Designing a minibinder against CheA

How can a small protein hold on to a surface that mixes oily and charged groups? The chosen site on CheA, a signal transduction histidine kinase, spreads a tryptophan, several leucines and acidic side chains over helices and a loop. A binder has to make up for the water it strips from the polar groups while fitting the nonpolar ones. All structures and binding changes here are a computational model's predictions, not observations.

Target: MLKDGHECATPLPEFLLEAQALLARSEDCLSHLHLIRNDEEAINCLLASLLSLAQAAARHAVSPLAEFSLHIHGVLKRTPHPLDLNDPILDALKSCLTLMAWQLELIDPRNGQLNLDDSEQVMLIEELTEQVGQNCNCTYPSCSH

Starting binder: MGVLMRRWIDHDDTRYLLILRRDGDVMTASLRREGEDEPLARTTDPFTRESARFLAVGDPEQRLYDLAVFLLERRDGDVSFDAFIARLAAAR

Structure prediction before any mutation:
Amino acid sequence: MLKDGHECATPLPEFLLEAQALLARSEDCLSHLHLIRNDEEAINCLLASLLSLAQAAARHAVSPLAEFSLHIHGVLKRTPHPLDLNDPILDALKSCLTLMAWQLELIDPRNGQLNLDDSEQVMLIEELTEQVGQNCNCTYPSCSH
Amino acid sequence: MGVLMRRWIDHDDTRYLLILRRDGDVMTASLRREGEDEPLARTTDPFTRESARFLAVGDPEQRLYDLAVFLLERRDGDVSFDAFIARLAAAR
């Protein structure tokens, strides 16, 4: 019996199904936000789904996916409240989720490795960050860009 | 239009760079010789995300090498996903 009380993660096939479901949920939340701007429940759903995906990927050592999902979550979480996810921000998020779908498709199902170039991931995070920053209307000194 | 993957391929004492680029839900592949800026071959039709799954099945390093060699050998002819898949099936 190789199992003890320290199961750190589900088997890889179960992770891949979970990750696909969390991405689909994130995509659904984003689609809803295109229809009903700034729906608080959809924003909370998107944030929770991205965080859950990052945590699941980290547990399976799929570091590029974990880092990407966590970074998107962080950009949105750091945005001054109340959030205003205008169309340029939603478009930037859509681009991020589209790349994430490619990442999930290309995970090696034998060992969980994801060996993709990170240049697009970096560029998309920079674009998201820029769009979020352009929408900031904070006048207080603590809002330092 | 982003780069999904870059891979150095050594073939017949020459080094090539294989580049897989994504545009939305499609991917293209191009091959260039080390030190040259212009590709010497590229896919004529894009791969869909689902079709690109071939990279995740079996040995991905062998699949990338097979794609690079296919591009090199057919650079003046039909370089489509269907032709590549047909070649893989025939080599079985």

Each variant is made from the running best and compared with it. Replacements are always in the binder, and residues numbered 95 or above belong to the target.

Q: A56, in the binder's first helix, rests against target L106. Is A56→I a predicted gain, a loss, or neutral for binding?

A: A loss. The model finds no reliable placement for this variant, so no contacts are available to explain it.

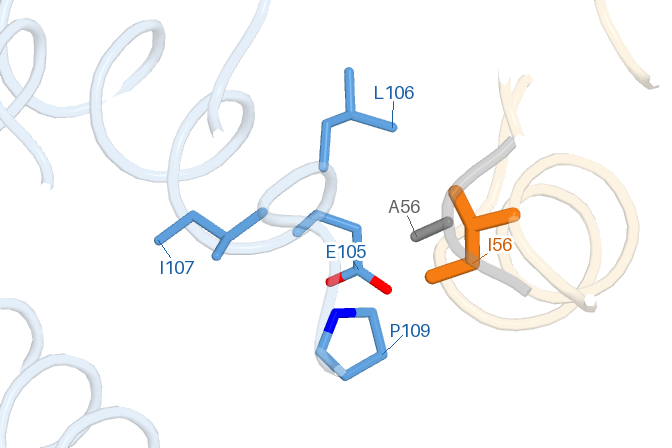
A56→I overlaid on the earlier pose near E105, L106, I107 and P109, with the old side chain gray, the new one orange and target residues blue. Dashes in these pictures mark polar contacts in a single prediction; the description keeps to bonds found in a majority of the models.

Q: F47, in a binder loop, only grazes W102. Could F47→M cost the binder some of its predicted grip?

A: No, the grip tightens, and this becomes the running best. Methionine also just grazes W102, leaving the gain unexplained.

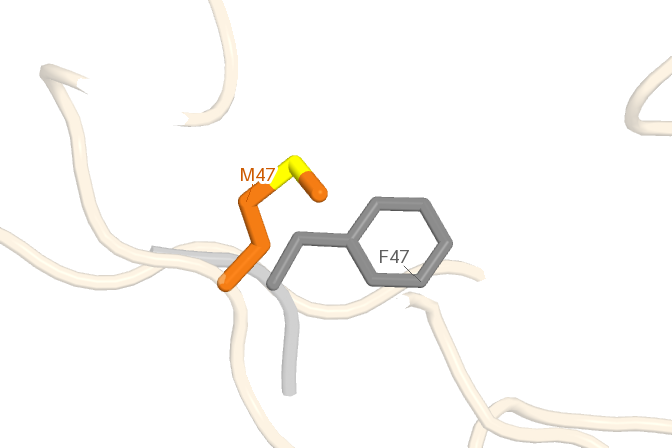
F47→M, with no target residue close enough to draw.

Q: R6, on the first strand, forms a salt bridge with D117. R49, in the first helix, lies against A101, W102 and E105 and pairs with E105's charge. Should I expect R6→T/R49→Y to leave binding intact, or change it?

A: Expect a large change for the worse. The binder sits differently, with T6 making no lasting contact and Y49 meeting L106 and hydrogen bonding to the N115 backbone. Losing both salt bridges is a plausible cause.

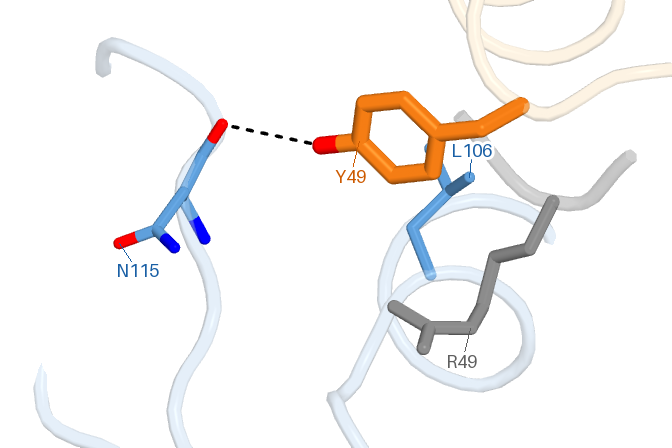
R49→Y near L106 and N115, with the old binder overlaid on the new pose.

Q: P60, in the second helix, leans on D108. Does the model label P60→V a gain, a loss, or neutral?

A: Neutral, so proline stays. Valine only brushes N115, which suggests that the D108 contact contributes little.

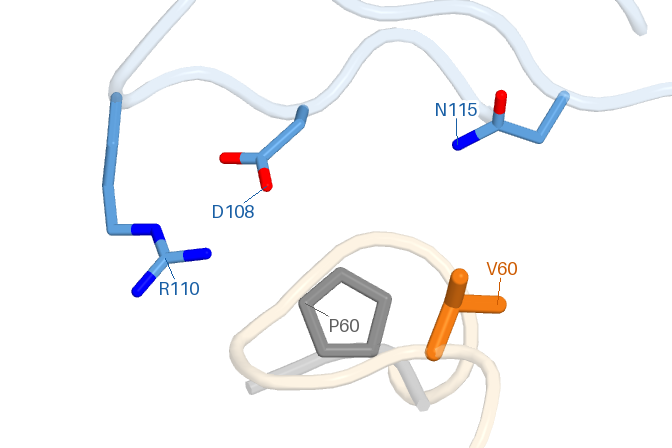
P60→V near D108, R110 and N115.

Q: R49 spans A101, W102 and E105. Could R49→G loosen the modelled grip?

A: Yes, greatly, and no dependable pose emerges. Glycine gives up both the packing and the charge, and it tends to destabilize helices.

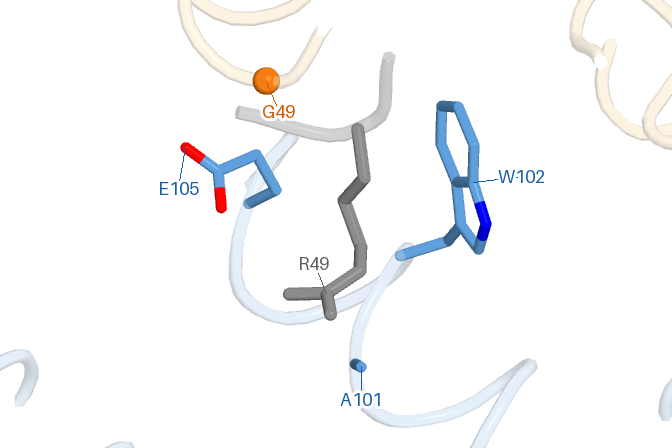
R49→G overlaid on the earlier pose near A101, W102 and E105.

Q: R7, on the first strand, hydrogen bonds to the N115 backbone, and M27, on the third, touches W102. Should I expect R7→H/M27→V to alter binding?

A: Yes, for the worse, by prediction. V27 still reaches W102, but H7 has no stable partner. The lost hydrogen bond may be responsible, though the two replacements cannot be separated.

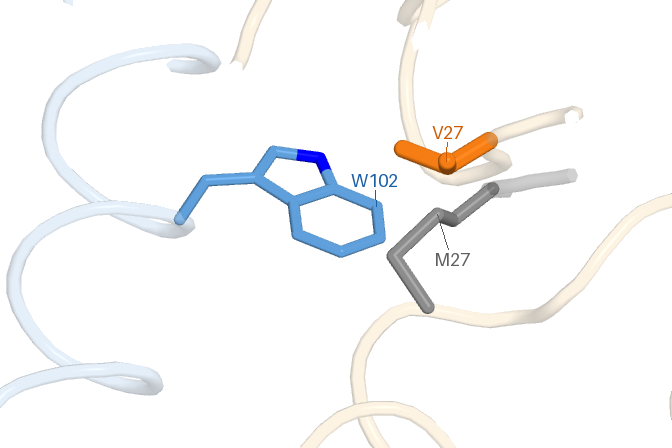
M27→V beside W102.

Q: R49 offers A101, W102 and E105 a long side chain with a positive tip. Is R49→Q a computed gain, a loss, or neutral?

A: A large loss, with no trustworthy pose. Glutamine is polar and suits helices, but it is shorter and uncharged. Alongside the glycine and tyrosine variants, this suggests that arginine's reach and charge matter here.

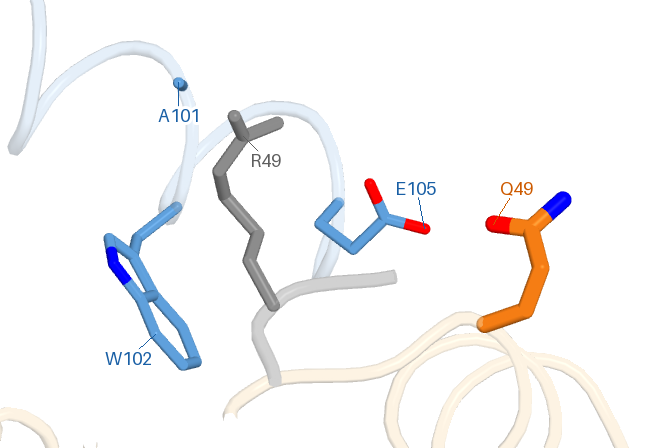
R49→Q overlaid on the earlier pose near A101, W102 and E105.

Q: L4, on the first strand, nestles among W102, L106 and L116, and its backbone hydrogen bonds to that of D117. Could L4→M cost predicted grip?

A: Yes, a great deal, and the model cannot place the binder with confidence. Both residues are hydrophobic, so this spot probably depends on leucine's branched shape.

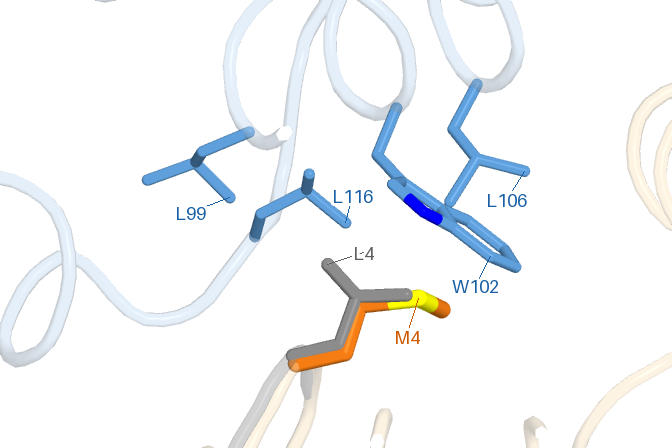
L4→M overlaid on the earlier pose near L99, W102, L106 and L116.

Q: R22, on the second strand, touches W102 and forms a salt bridge with E120. E50, in the first helix, skims E105. Should I expect R22→W/E50→R to leave binding intact?

A: Expect a change for the better, and both enter the running best. W22 covers S95, T98, L99, W102, E120 and L124, and binder V3 gains a backbone hydrogen bond to E120. R50 still only skims E105. The broad ring may bury enough surface to outweigh the salt bridge, and removing a negative charge near E105 may also help.

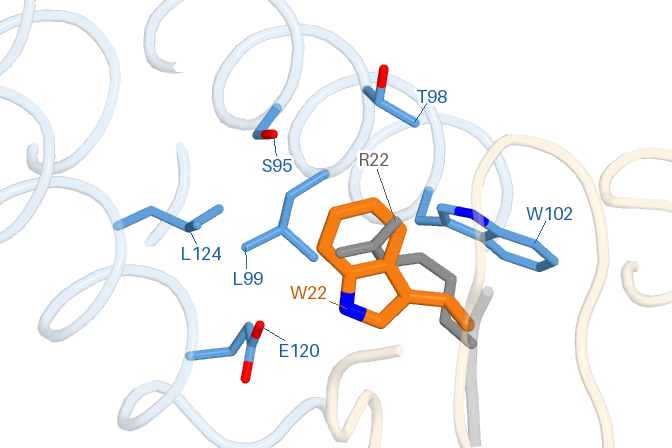
R22→W among S95, T98, L99, W102, E120 and L124.

Q: G2, near the binder's N-terminus, hardly meets E120, while W22 covers the patch from S95 to L124. Label G2→V/W22→R a predicted gain, a loss, or neutral.

A: A loss. V2 presses on E120 and R22 recovers its salt bridge, but the broad packing and V3's hydrogen bond disappear. This fits a preference for tryptophan, although V2 may share the blame.

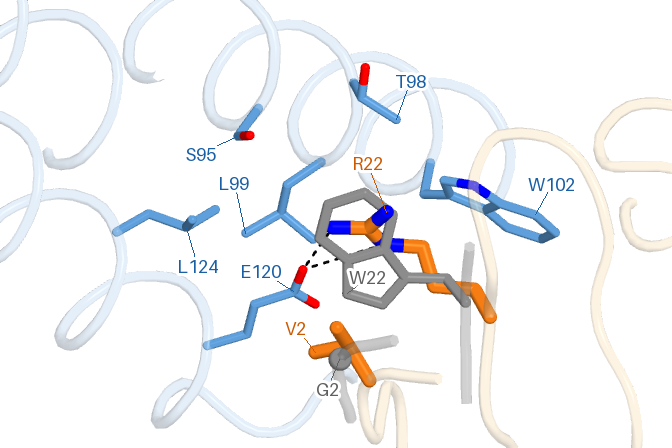
G2→V/W22→R near S95, T98, L99, W102, E120 and L124.

Q: In the first helix, A56 touches L106 and G58 grazes R110. Could A56→I/G58→E weaken the modelled hold?

A: No, it tightens greatly, and both are carried forward. I56 sits on L106 and E58 only grazes R110, but binder V57 now packs against L106 and D108 and makes a backbone hydrogen bond to R110. The helix seems to seat better. Since A56→I alone was unfavorable earlier, its effect apparently depends on the surrounding sequence.

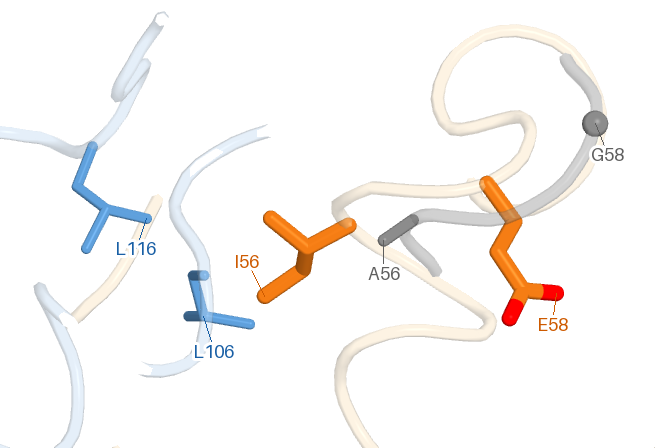
A56→I/G58→E near L106 and L116, with the old binder overlaid on the new pose.

Q: M47 and E58 have only glancing contacts, with W102 and R110 respectively. Should I expect M47→F/E58→G to change binding?

A: Yes, the prediction worsens. The restored residues also touch only lightly, yet binder L4 loses L106, and V57 loses L106 and D108. One or both of M47 and E58 may help position these neighbors.

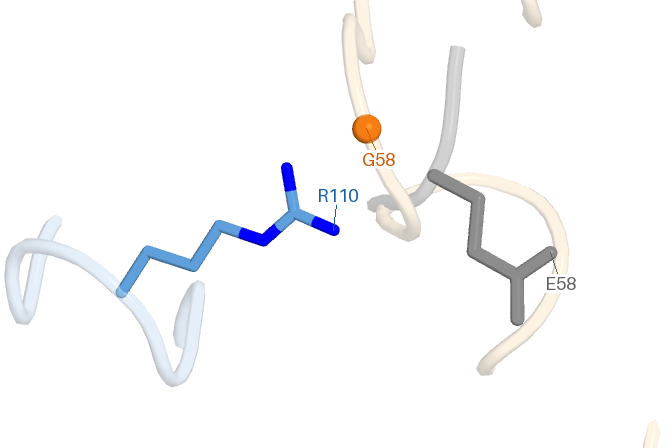
E58→G beside R110.

Q: I56 lies against L106. Is I56→A a modelled gain, a loss, or neutral?

A: A large loss. Alanine still touches L106, and E58 picks up a backbone hydrogen bond to R110, but V57 loses its hold on L106, D108 and R110. This isolates isoleucine's value in the present sequence, where its bulk probably sets the helix in place.

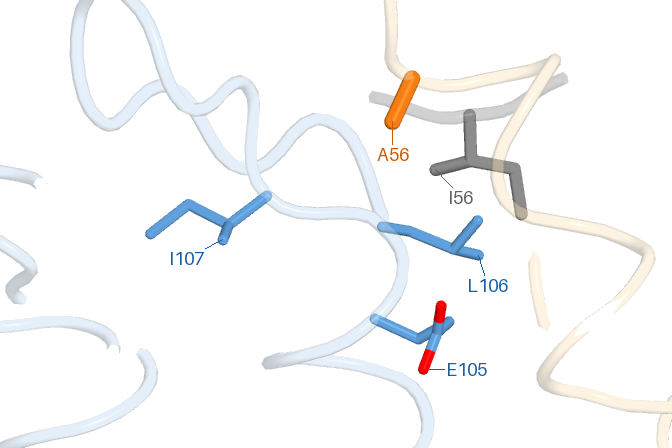
I56→A near E105, L106 and I107, with the old binder overlaid on the new pose.

Q: A52, in the first helix, sits against W102. Could A52→I cost the binder predicted grip?

A: Yes, much of it. Isoleucine reaches both W102 and L106, and new contacts appear, including a salt bridge from binder R6 to E120. However, L4 loses W102 and its backbone bond to D117, and V3 loses its hydrogen bond to E120. The added bulk likely pushes the first strand out of position.

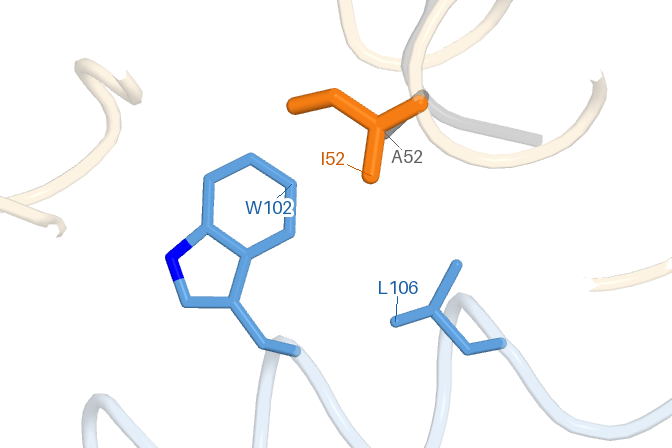
A52→I against W102 and L106.

Q: In the first helix, R53 lies on E105 and hydrogen bonds to its backbone, while V57 engages L106, D108 and R110. Should I expect R53→K/V57→Q to leave binding intact?

A: No, expect it to worsen. K53 forms a salt bridge with E105 and E58 makes a backbone hydrogen bond to R110, but Q57 finds no lasting contact and L4 slips off L106 and L116. Polar glutamine may suit the leucine surface poorly, though lysine could contribute.

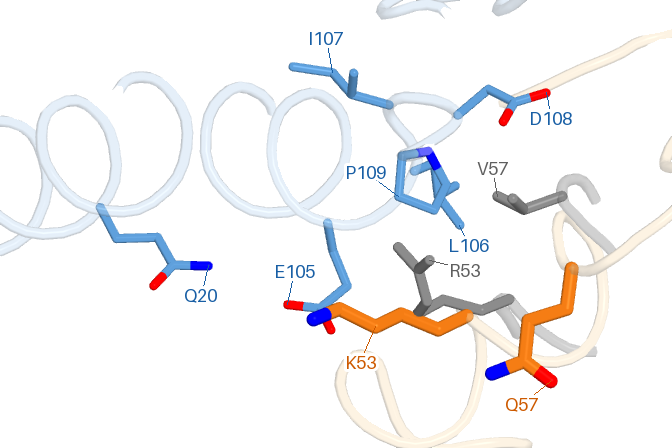
R53→K/V57→Q near target Q20, E105, L106, I107, D108 and P109.

Q: G2 and E58 lightly brush E120 and R110 respectively. Is G2→V/E58→Y a computed gain, a loss, or neutral?

A: A large loss. V2 now meets S95, T98 and L99, and Y58 rests on R110. Yet R6 trades D117 for E120, and L4 loses L116 and its backbone bond to D117. The new packing appears to come at the expense of the strand's anchoring.

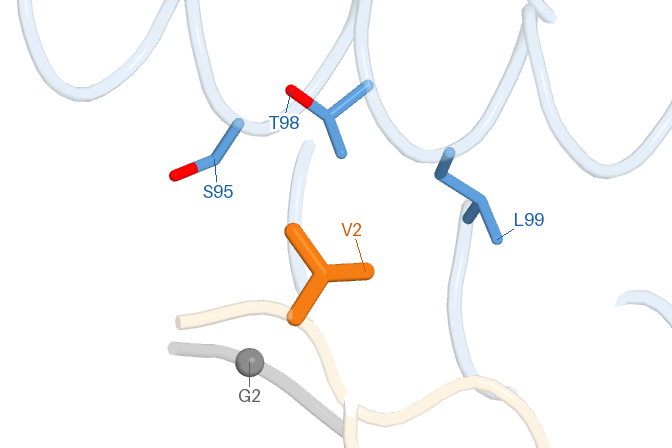
G2→V near S95, T98 and L99, with the old binder overlaid on the new pose.

Q: A52 presents just a methyl group to W102. Could A52→V loosen the predicted grip?

A: Yes, sharply. Valine touches W102 and L106, and W22 adds S95, but V57 loses its hydrogen bond to R110. As with isoleucine, a branched side chain seems too bulky for this space.

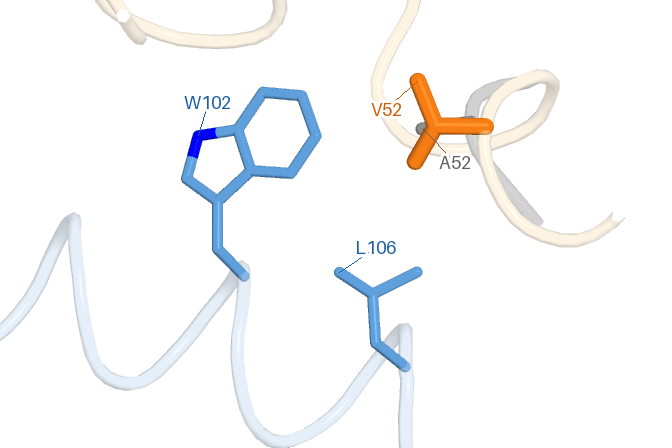
A52→V against W102 and L106.

Q: R53 holds E105, and I56 covers L106. Should I expect R53→K/I56→N to preserve binding, or change it?

A: Expect a large change for the worse. The binder shifts to another pose in which neither new residue keeps a contact. Asparagine is probably a poor partner for L106, but lysine's share is unresolved.

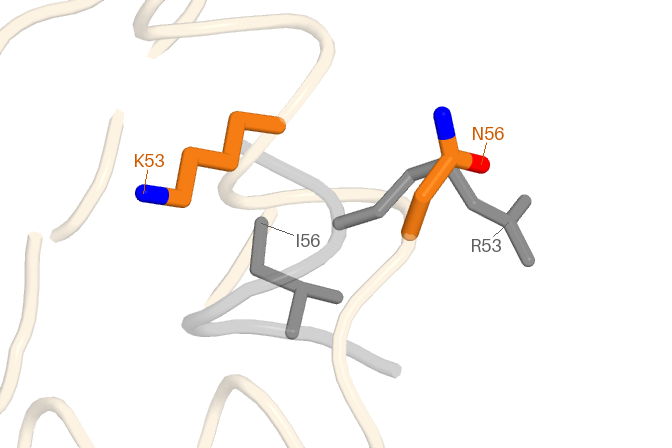
R53→K/I56→N with the old binder overlaid on the new pose and no target residue close enough to draw.

The best design overall carries R22→W/F47→M/E50→R/A56→I/G58→E. It is predicted to bind far better than the starting binder, and its interface is modelled with confidence.

Final binder: MGVLMRRWIDHDDTRYLLILRWDGDVMTASLRREGEDEPLARTTDPMTRRSARFLIVEDPEQRLYDLAVFLLERRDGDVSFDAFIARLAAAR

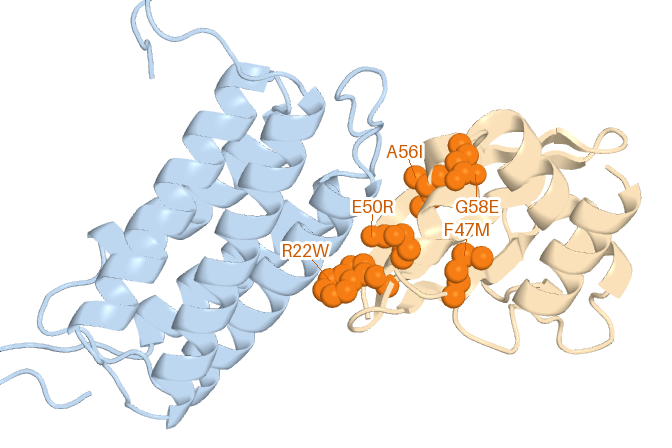
The final complex, with the target pale blue, the binder pale orange and the side chains that differ from the start as orange spheres.

The predictions favor a closely fitted nonpolar core around target W102 and L106. That means leucine at binder position 4, a small alanine at 52 and, in this sequence, isoleucine at 56 beside valine at 57. M27 and a backbone hydrogen bond from G24 add to the hold on W102. A broad aromatic at 22 appears to suit the patch around T98, L99 and L124.

Around that core, the model favors arginines facing the target's acids: R49, R50 and R53 near E105, and R6 at D117. Backbone hydrogen bonds from L4 to D117, V3 to E120 and V57 to R110 secure the edges. M47 and E58 are worth keeping despite their slight contact.

The predictions argue against replacing R49 or L4, enlarging A52 or shrinking I56, and less directly against valine at 2 and polar residues at 56 or 57. Extra contacts tend not to pay when they displace the first strand or the helix from the target.